# Reading a minibinder interface, edit by edit

The target is the small subunit of molybdopterin converting factor from Thermoproteus.

Target sequence: MRVKVRIMAPLYFGLDSVDQIRLELELPEGSTVEDVIDKIDSLYKGFKNKIIKNNKIIDMHDILVNGRSIDFLEGLKTKIKDNDLIIIVSPFGG

Starting binder: SKLEGVSREEFKNKFDEHLKKYGKSKSYEEIFQDVLWEVMKILSPGVPIGEDDEKLALFVRAVMLIKREAPKIKNDEEADKLVDKVVDILQ

Modelled complex:
């Protein structure tokens, strides 16, 4: 399945871009938000450590699935679906 | 931008509907996020949130304001003040 990813304020995550990053990722059926983060980390080494600590999203960061914070879903274990929009947000991404 | 400023009345009406239906089961933060998502979709239905950089940036700014301020809300009067701040971002 394919998911759309938007990384807001990518410099905050140590990525080499001032503009938001647009990705389209292919992942196995039954993949979770954490699997998306792992896939991004495989493309941008170190990304995961800038948003996840102790198996939780770092304070004032967020991951939105179709506009809804994973805090109101199943957290990192939230299952993604084909064509989901995933927005990765830092304190400076707004 | 295709966003012609969000009507305060439209956002407020959606917020009050959600608060009435879900106020005992959802936090102010959840209600604000849900209403924001609905409003952004309705007002620009030909432009998906993820496909327009300006629309996405406005949406994320509003989400982060909600995330900072909604947990502090103690009553509906304070919620109404946050409605105003969110609408100001979207105009």
């Amino acid at each position: 399945m394919r998911v759309k990813v938007r990384i807001m304020a990518p410099l905050y995550f140590g990525l080499d871009s001032v503009d938001q990053i647009r990705l389209e990722l292919e992942l196995p059926e039954g993949s979770t938000v954490e699997d998306v983060i792992d896939k991004i980390d495989s493309l941008y080494k170190g990304f995961k450590n800038k948003i996840i600590k102790n198996n939780k999203i770092i304070d004032m960061h967020d991951i939105l699935v179709n506009g809804r914070s994973i805090d109101f879903l199943e957290g990192l274990k939230t299952k993604i679906k084909d064509n989901d929009l995933i927005i990765i947000v830092s304190p400076f991404g707004g | 931008s295709k966003l012609e400023g969000v009507s305060r009345e439209e956002f407020k009406n959606k917020f009050d509907e959600h608060l009435k239906k879900y106020g005992k089961s959802k936090s102010y933060e959840e209600i604000f996020q849900d209403v924001l998502w609905e409003v952004m979709k309705i007002l620009s239905p030909g432009v998906p949130i993820g496909e327009d950089d300006e629309k996405l940036a406005l949406f994320v700014r509003a989400v982060m304001l909600i995330k900072r301020e909604a947990p502090k809300i103690k009553n509906d009067e304070e919620a109404d003040k946050l409605v105003d701040k969110v609408v100001d971002i979207l105009q």

All structures and binding outcomes here are computed predictions, with nothing measured in the laboratory.

## Round 1

The edits are E30D, L56A and K67R. Binder Glu30 pairs with target Arg68, Leu56 rests against target Arg6, Met8 and Ile87, and Lys67 pairs with target Asp62 and Asp71.

As long as these edits are included, the binder is predicted to fall far behind the starting design, which remains our working design. No reliable bound structure emerges. Two edits preserve charge, so the lost hydrophobic bulk at 56 is a plausible, unproven cause.

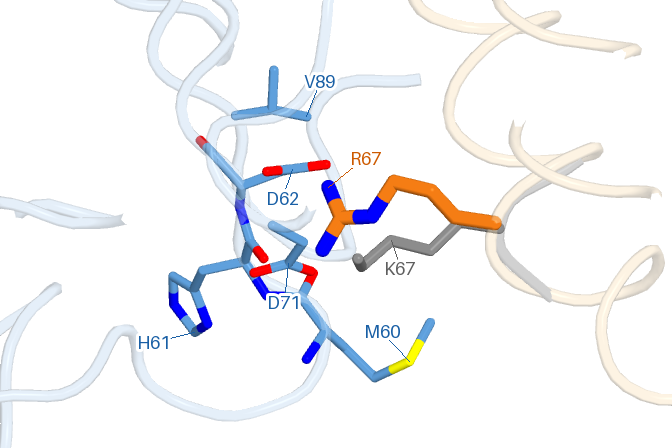
K67R overlaid on the earlier pose near target Asp62 and Asp71, with the old side chain gray, the new one orange and target residues blue. Throughout, dashed lines are the polar contacts of just the one model drawn; the text goes by what most predictions agree on, which may be fewer bonds.

## Round 2

Next come G50S, V60P and R61Y. The backbone of binder Gly50 hydrogen-bonds to target Arg6, Val60 touches target Met8 and Val89, and Arg61 meets target Gly94.

With these in place, the binder appears in the model to bind more weakly than the working design. The pose shifts, the Gly50 hydrogen bond disappears, and binder Pro60 trades target Val89 for Ile87. Proline lacks a backbone NH and may distort helix 3.

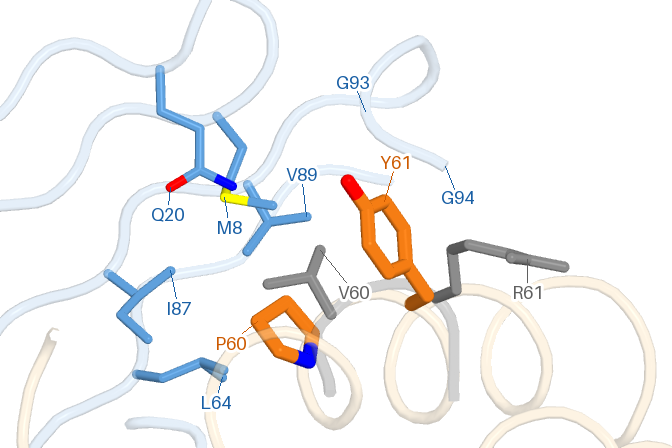
V60P and R61Y near target Met8, Ile87, Val89 and Gly94.

## Round 3

L56F and A57L enlarge neighbors in helix 3. Binder Leu56 lies on target Arg6, Met8 and Ile87, while Ala57 only grazes target Met8.

The model says the pair weakens the interface. Binder Phe56 additionally reaches target Gln20, but binder Glu51 loses its salt bridge to target Arg22. The extra bulk may displace nearby contacts.

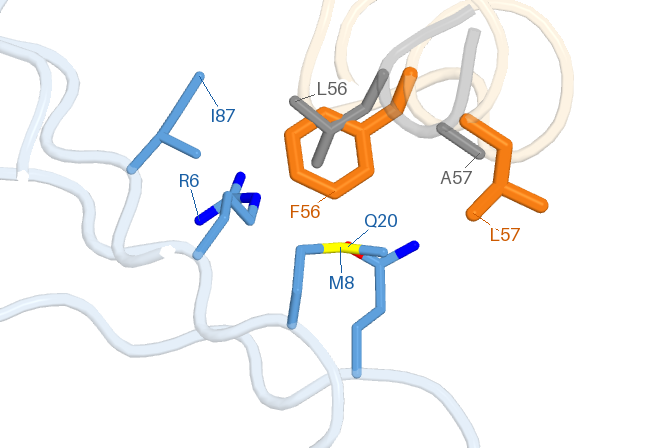
L56F and A57L beside target Arg6, Met8, Gln20 and Ile87.

## Round 4

E30D is combined with A57V. Binder Glu30 contacts target Arg68 and Phe72, and Ala57 skims target Met8.

These edits weaken predicted binding. Binder Asp30 keeps both partners and Val57 adds little, although binder Arg68 leaves target Met60. The contacts offer no clear explanation.

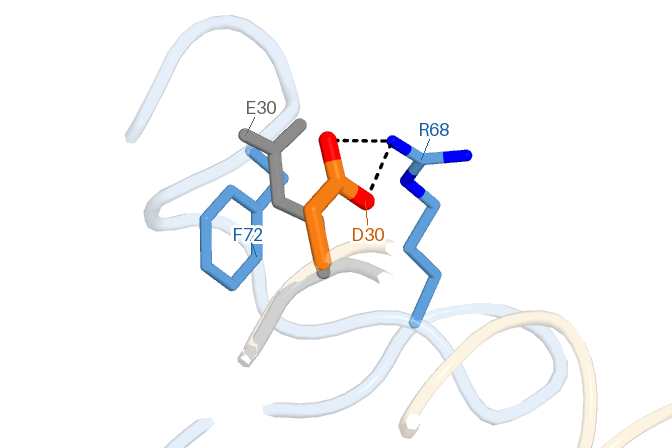
E30D beside target Arg68 and Phe72.

## Round 5

Here E30D joins L56Q and R68I. Binder Glu30 meets target Arg68 and Phe72, Leu56 covers the patch around target Met8, and the binder's own Arg68 touches target Met60.

Computational scoring places this variant far below the working design. Binder Asp30 and Ile68 keep their partners. Gln56 hydrogen-bonds to target Gln20 but leaves Met8, and binder Phe59 loses target Ile87. A polar amide probably suits this hydrophobic patch poorly.

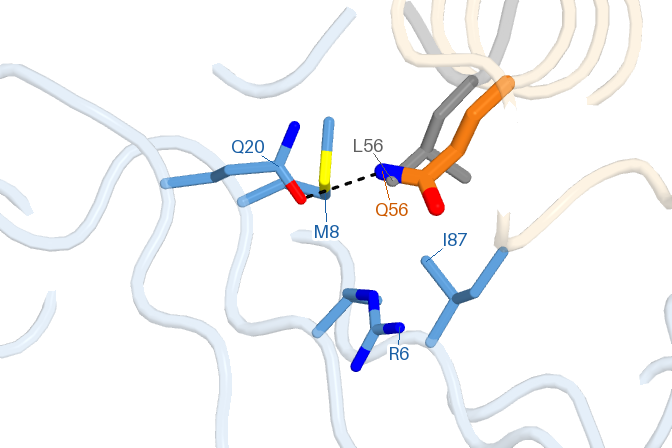
L56Q among target Arg6, Met8, Gln20 and Ile87.

## Round 6

D52S and V60A shrink two side chains. Binder Asp52, in a loop, brushes target Arg22, and Val60 sits against target Met8 and Val89.

With both applied, binding is predicted to be enhanced, and this becomes the working design. Binder Ala60 touches only target Met8, while binder Trp37 and Asp53 gain hydrogen bonds to target Asn66 and Gln20, respectively. A smaller residue at 60 may let the helix settle better, though D52S could also contribute.

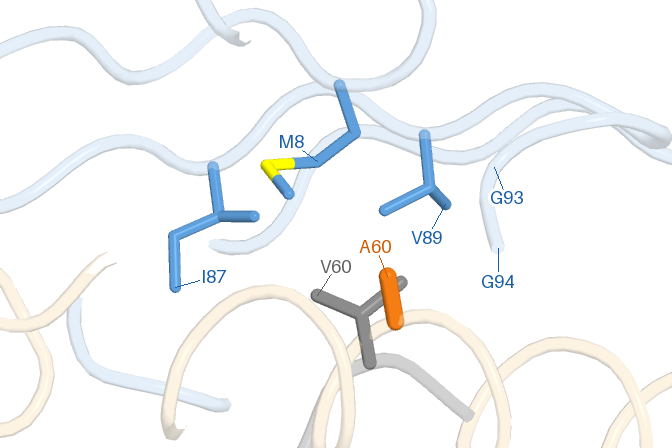
V60A facing target Met8, Ile87 and Val89.

## Round 7

The edits are W37T and G50V. Binder Trp37 lies over target Asn66 and Gly67, hydrogen-bonding to the Asn66 backbone, and Gly50 bonds to target Arg6.

As long as this pair is present, the binder is expected to underperform the working design. Binder Thr37 bonds to target Gly67 but leaves Asn66. The hydrogen bond at 50 goes, as do binder Glu51's salt bridges to target Lys4 and Arg6. The loop may need glycine's unusual backbone freedom.

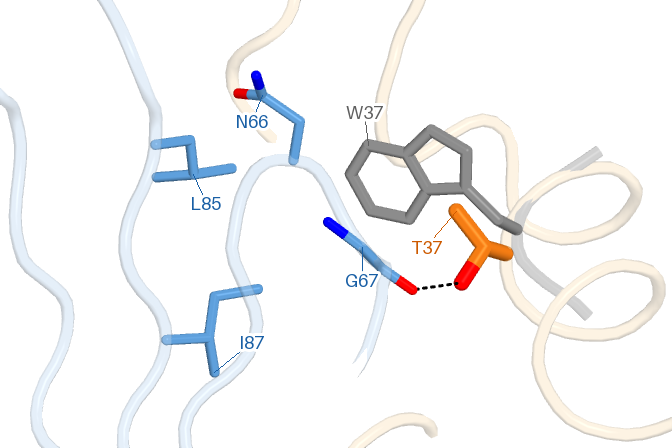
W37T near target Asn66 and Gly67.

## Round 8

Now take D34R, G50W and K67Y. Binder Asp34 pairs with target Arg68, Gly50 bonds to target Arg6, and Lys67 pairs with target Asp62 and Asp71.

With these in place, predicted binding falls far short of the working design's. The model finds no dependable pose. Facing arginines, a crowded loop and lost salt bridges are all possible causes.

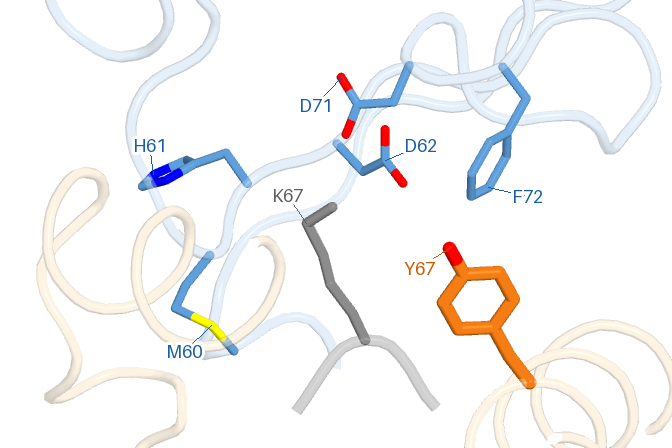
K67Y overlaid on the earlier pose near target Asp62, Asp71 and Phe72.

## Round 9

L3I is paired with Q33K. Binder Leu3 has no stable target contact, while Gln33 touches target Phe72 and hydrogen-bonds to the target Ser69 backbone.

The model says the interface stays about as strong, and the working design is unchanged. Binder Lys33 forms a salt bridge to target Asp62 as binder Lys67 loses its own. One lysine seems simply to replace the other.

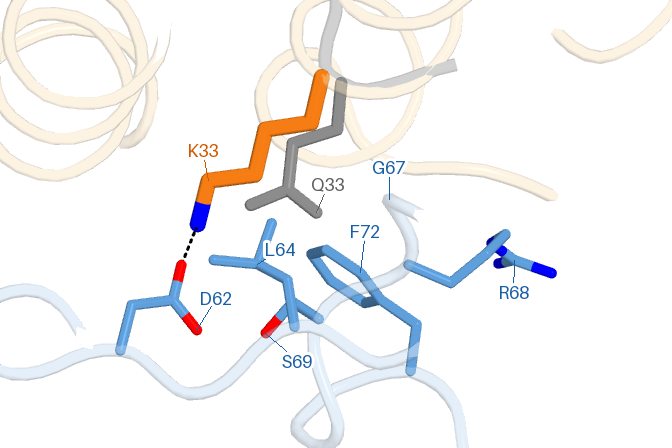
Q33K near target Asp62, Ser69 and Phe72.

## Round 10

The edits are E30V, D53Q and A57L. Binder Glu30 and Asp53 pair with target Arg68 and Arg22, respectively, and Ala57 lightly contacts target Met8 and Gln20.

This set leaves predicted binding roughly as it is and is not kept. Both salt bridges vanish, but binder Val30 still touches target Phe72 and Gln53 holds target Gln20. The bridges may be dispensable because each arginine has another acidic partner on the binder, Asp34 or Glu51.

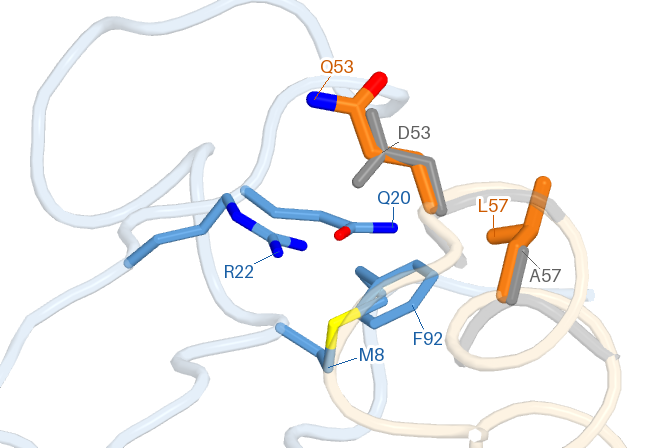
D53Q and A57L near target Met8, Gln20 and Arg22.

## Round 11

Consider E29R, Q33T and A57K. Binder Glu29 and Gln33 both touch target Phe72, with Gln33 also bonding to target Ser69. Ala57 remains marginal beside target Met8 and Gln20.

Computed scoring puts this variant above the working design, so all three edits are carried forward. Binder Arg29 pairs with target Asp62 and Asp71 and hydrogen-bonds to Ser69. Thr33 stays on target Phe72, and Lys57 reaches target Asp19. Although binder Lys67 gives up target Asp62, better charge matching at two sites probably explains the gain.

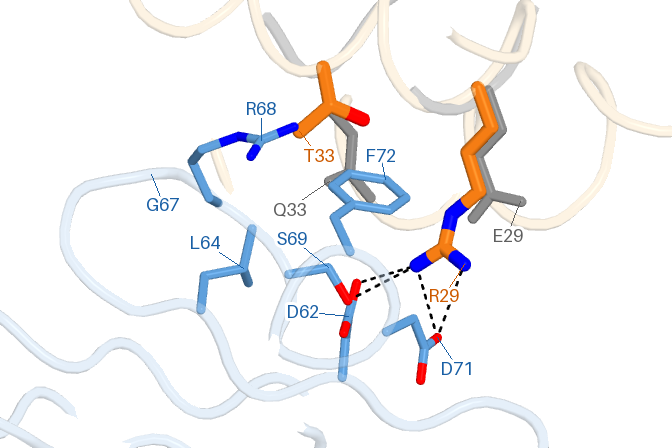
E29R and Q33T near target Asp62, Ser69, Asp71 and Phe72.

## Round 12

Next are K26Y, T33S and K67F. Binder Lys26 sits near the like-charged target Arg68, Thr33 touches target Phe72, and Lys67 bonds to target Asp71 and the His61 backbone.

With these applied, modelled binding is reduced. Binder Phe67 lies against target Met60 and Asp62 but cannot make lysine's polar bonds, and Ser33 hardly reaches target Phe72. These losses probably outweigh any relief from repulsion at 26.

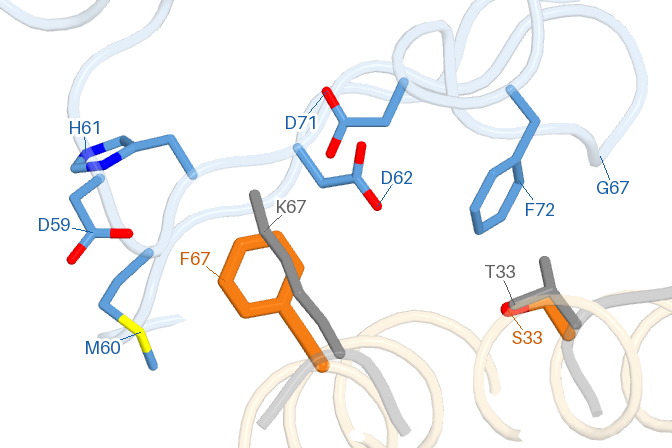
K67F and T33S near target His61, Asp62, Asp71 and Phe72.

## Round 13

F59M accompanies A60V, which restores the starting residue. Binder Phe59 rests on target Leu64 and Ile87, and Ala60 now touches target Met8 and Val89.

As long as both are included, the binder is predicted to trail the working design by a wide margin. Binder Met59 loses target Leu64, Val60 extends to target Gly93, and binder Val63 and Met64 each lose a contact. As round 6 suggested, valine may hold the helix too far out, but losing the ring could matter too.

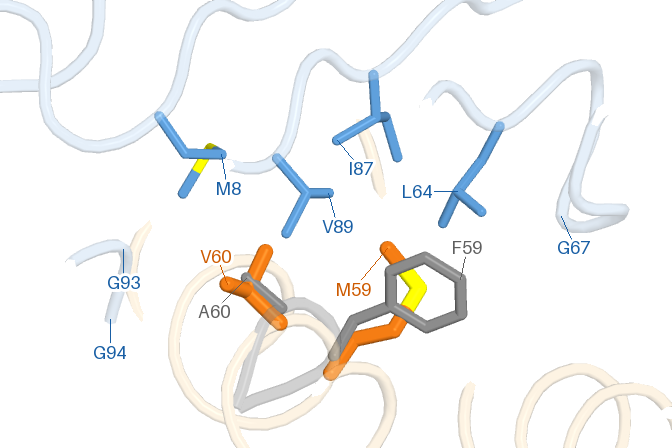
A60V and F59M against target Met8, Leu64, Ile87 and Val89.

## Round 14

The edits are S52N and M64H. Binder Ser52 skims target Arg22, while Met64 nestles against target Met60, His61 and Val89.

With these in place, the binder appears to match the working design in predicted binding, and neither edit is kept. Binder Asn52 makes no lasting contact. His64 moves to target Pro91 and hydrogen-bonds to its backbone, which may offset the lost packing.

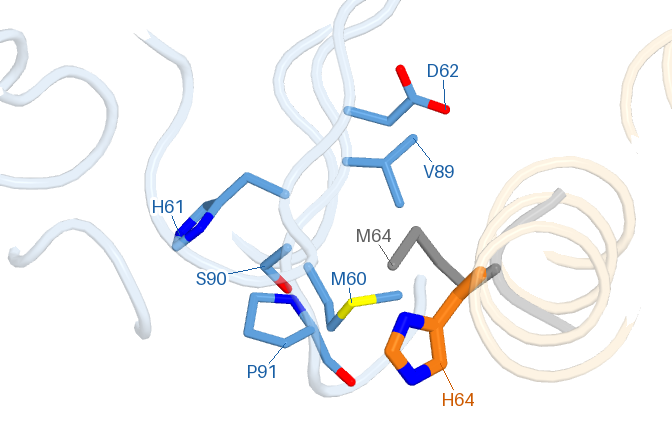
M64H near target Met60, His61, Val89 and Pro91.

## Round 15

W37F and F59L trim two aromatic residues. Binder Trp37 covers target Asn66 and Gly67, and Phe59 covers target Leu64 and Ile87.

The model says these edits weaken the interface. Binder Phe37 keeps both partners but lacks the indole NH to bond to the target Asn66 backbone, and Leu59 scarcely reaches its partners. Hydrophobicity alone seems insufficient here.

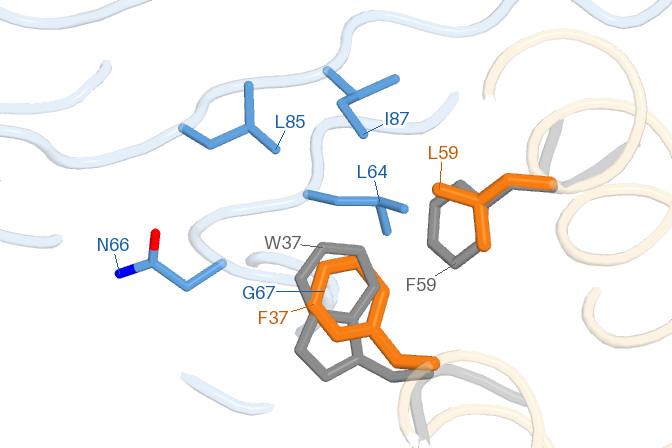
W37F and F59L near target Leu64, Asn66, Gly67 and Ile87.

## Round 16

Here we have G50A, E51D and F59R. Binder Gly50 bonds to target Arg6, Glu51 pairs with target Lys4, Arg6 and Arg22, and Phe59 lies on target Leu64 and Ile87.

Together these edits sharply weaken predicted binding, leaving no trustworthy pose. Burying a charge at 59 is probably costly, and the stiffer loop and shorter acid may add to the damage.

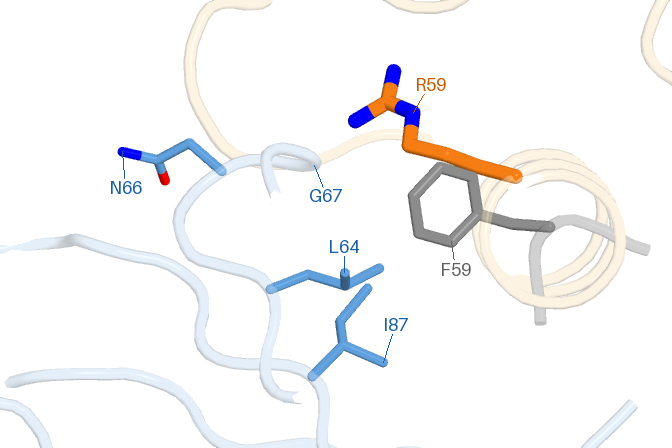
F59R near target Leu64 and Ile87.

## Round 17

F59M is combined with R61D. Binder Phe59 contacts target Leu64 and Ile87, and Arg61 meets target Gly94.

Scoring in the model ranks this pair below the working design. Binder Met59 makes only glancing contacts, and Asp61 leaves target Gly94, just brushing Phe92. Flexible methionine probably fills the site less well than a ring, though the charge reversal may share responsibility.

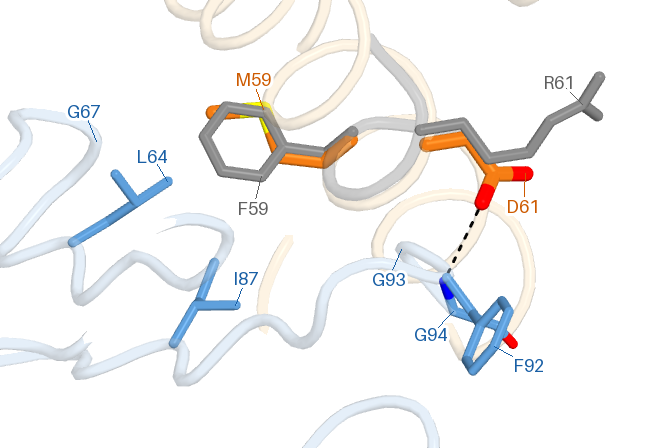
F59M and R61D near target Leu64, Ile87, Phe92 and Gly94.

## What this target wants

The best design is that of round 11, carrying E29R, Q33T, D52S, A57K and V60A. It is predicted to bind far better than the starting design, with a confidently modelled interface.

Final binder: SKLEGVSREEFKNKFDEHLKKYGKSKSYREIFTDVLWEVMKILSPGVPIGESDEKLKLFARAVMLIKREAPKIKNDEEADKLVDKVVDILQ

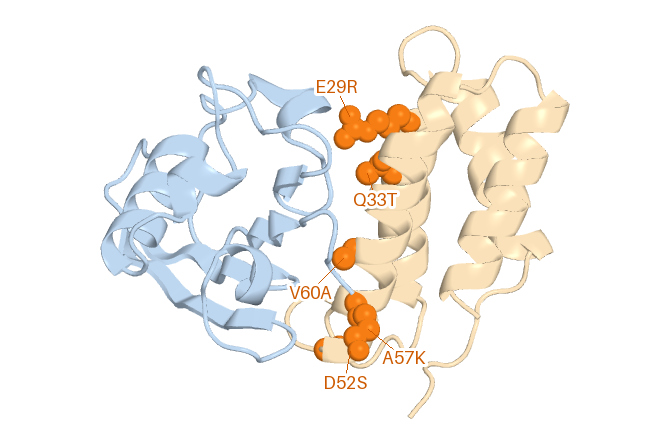
The final complex, with the target pale blue, the binder pale orange and side chains that differ from the start as orange spheres.

No round tests a single edit, so preferences at individual positions are inferences. The predictions favor a closely fitted hydrophobic center, with binder Leu56, Phe59 and a small Ala60 against target Met8, Leu64, Ile87 and Val89. Binder Trp37 adds both a broad ring and a hydrogen bond at target Asn66.

Around this center, they favor complementary charges. Binder Arg29 and Lys67 serve the acidic patch at target Asp62 and Asp71, and binder Lys57 meets target Asp19. Binder Glu51, beside a flexible Gly50, engages target Lys4, Arg6 and Arg22, while binder Asp34 faces target Arg68.

Binder positions 52 and 64 look more forgiving, as do the charges at 30 and 53, although every variant with Asp30 fares worse. The predictions argue against resizing Leu56, placing polar side chains at 56 or 59, enlarging 60, replacing Gly50, shrinking the rings at 37 and 59, or trading Lys67 for an aromatic residue.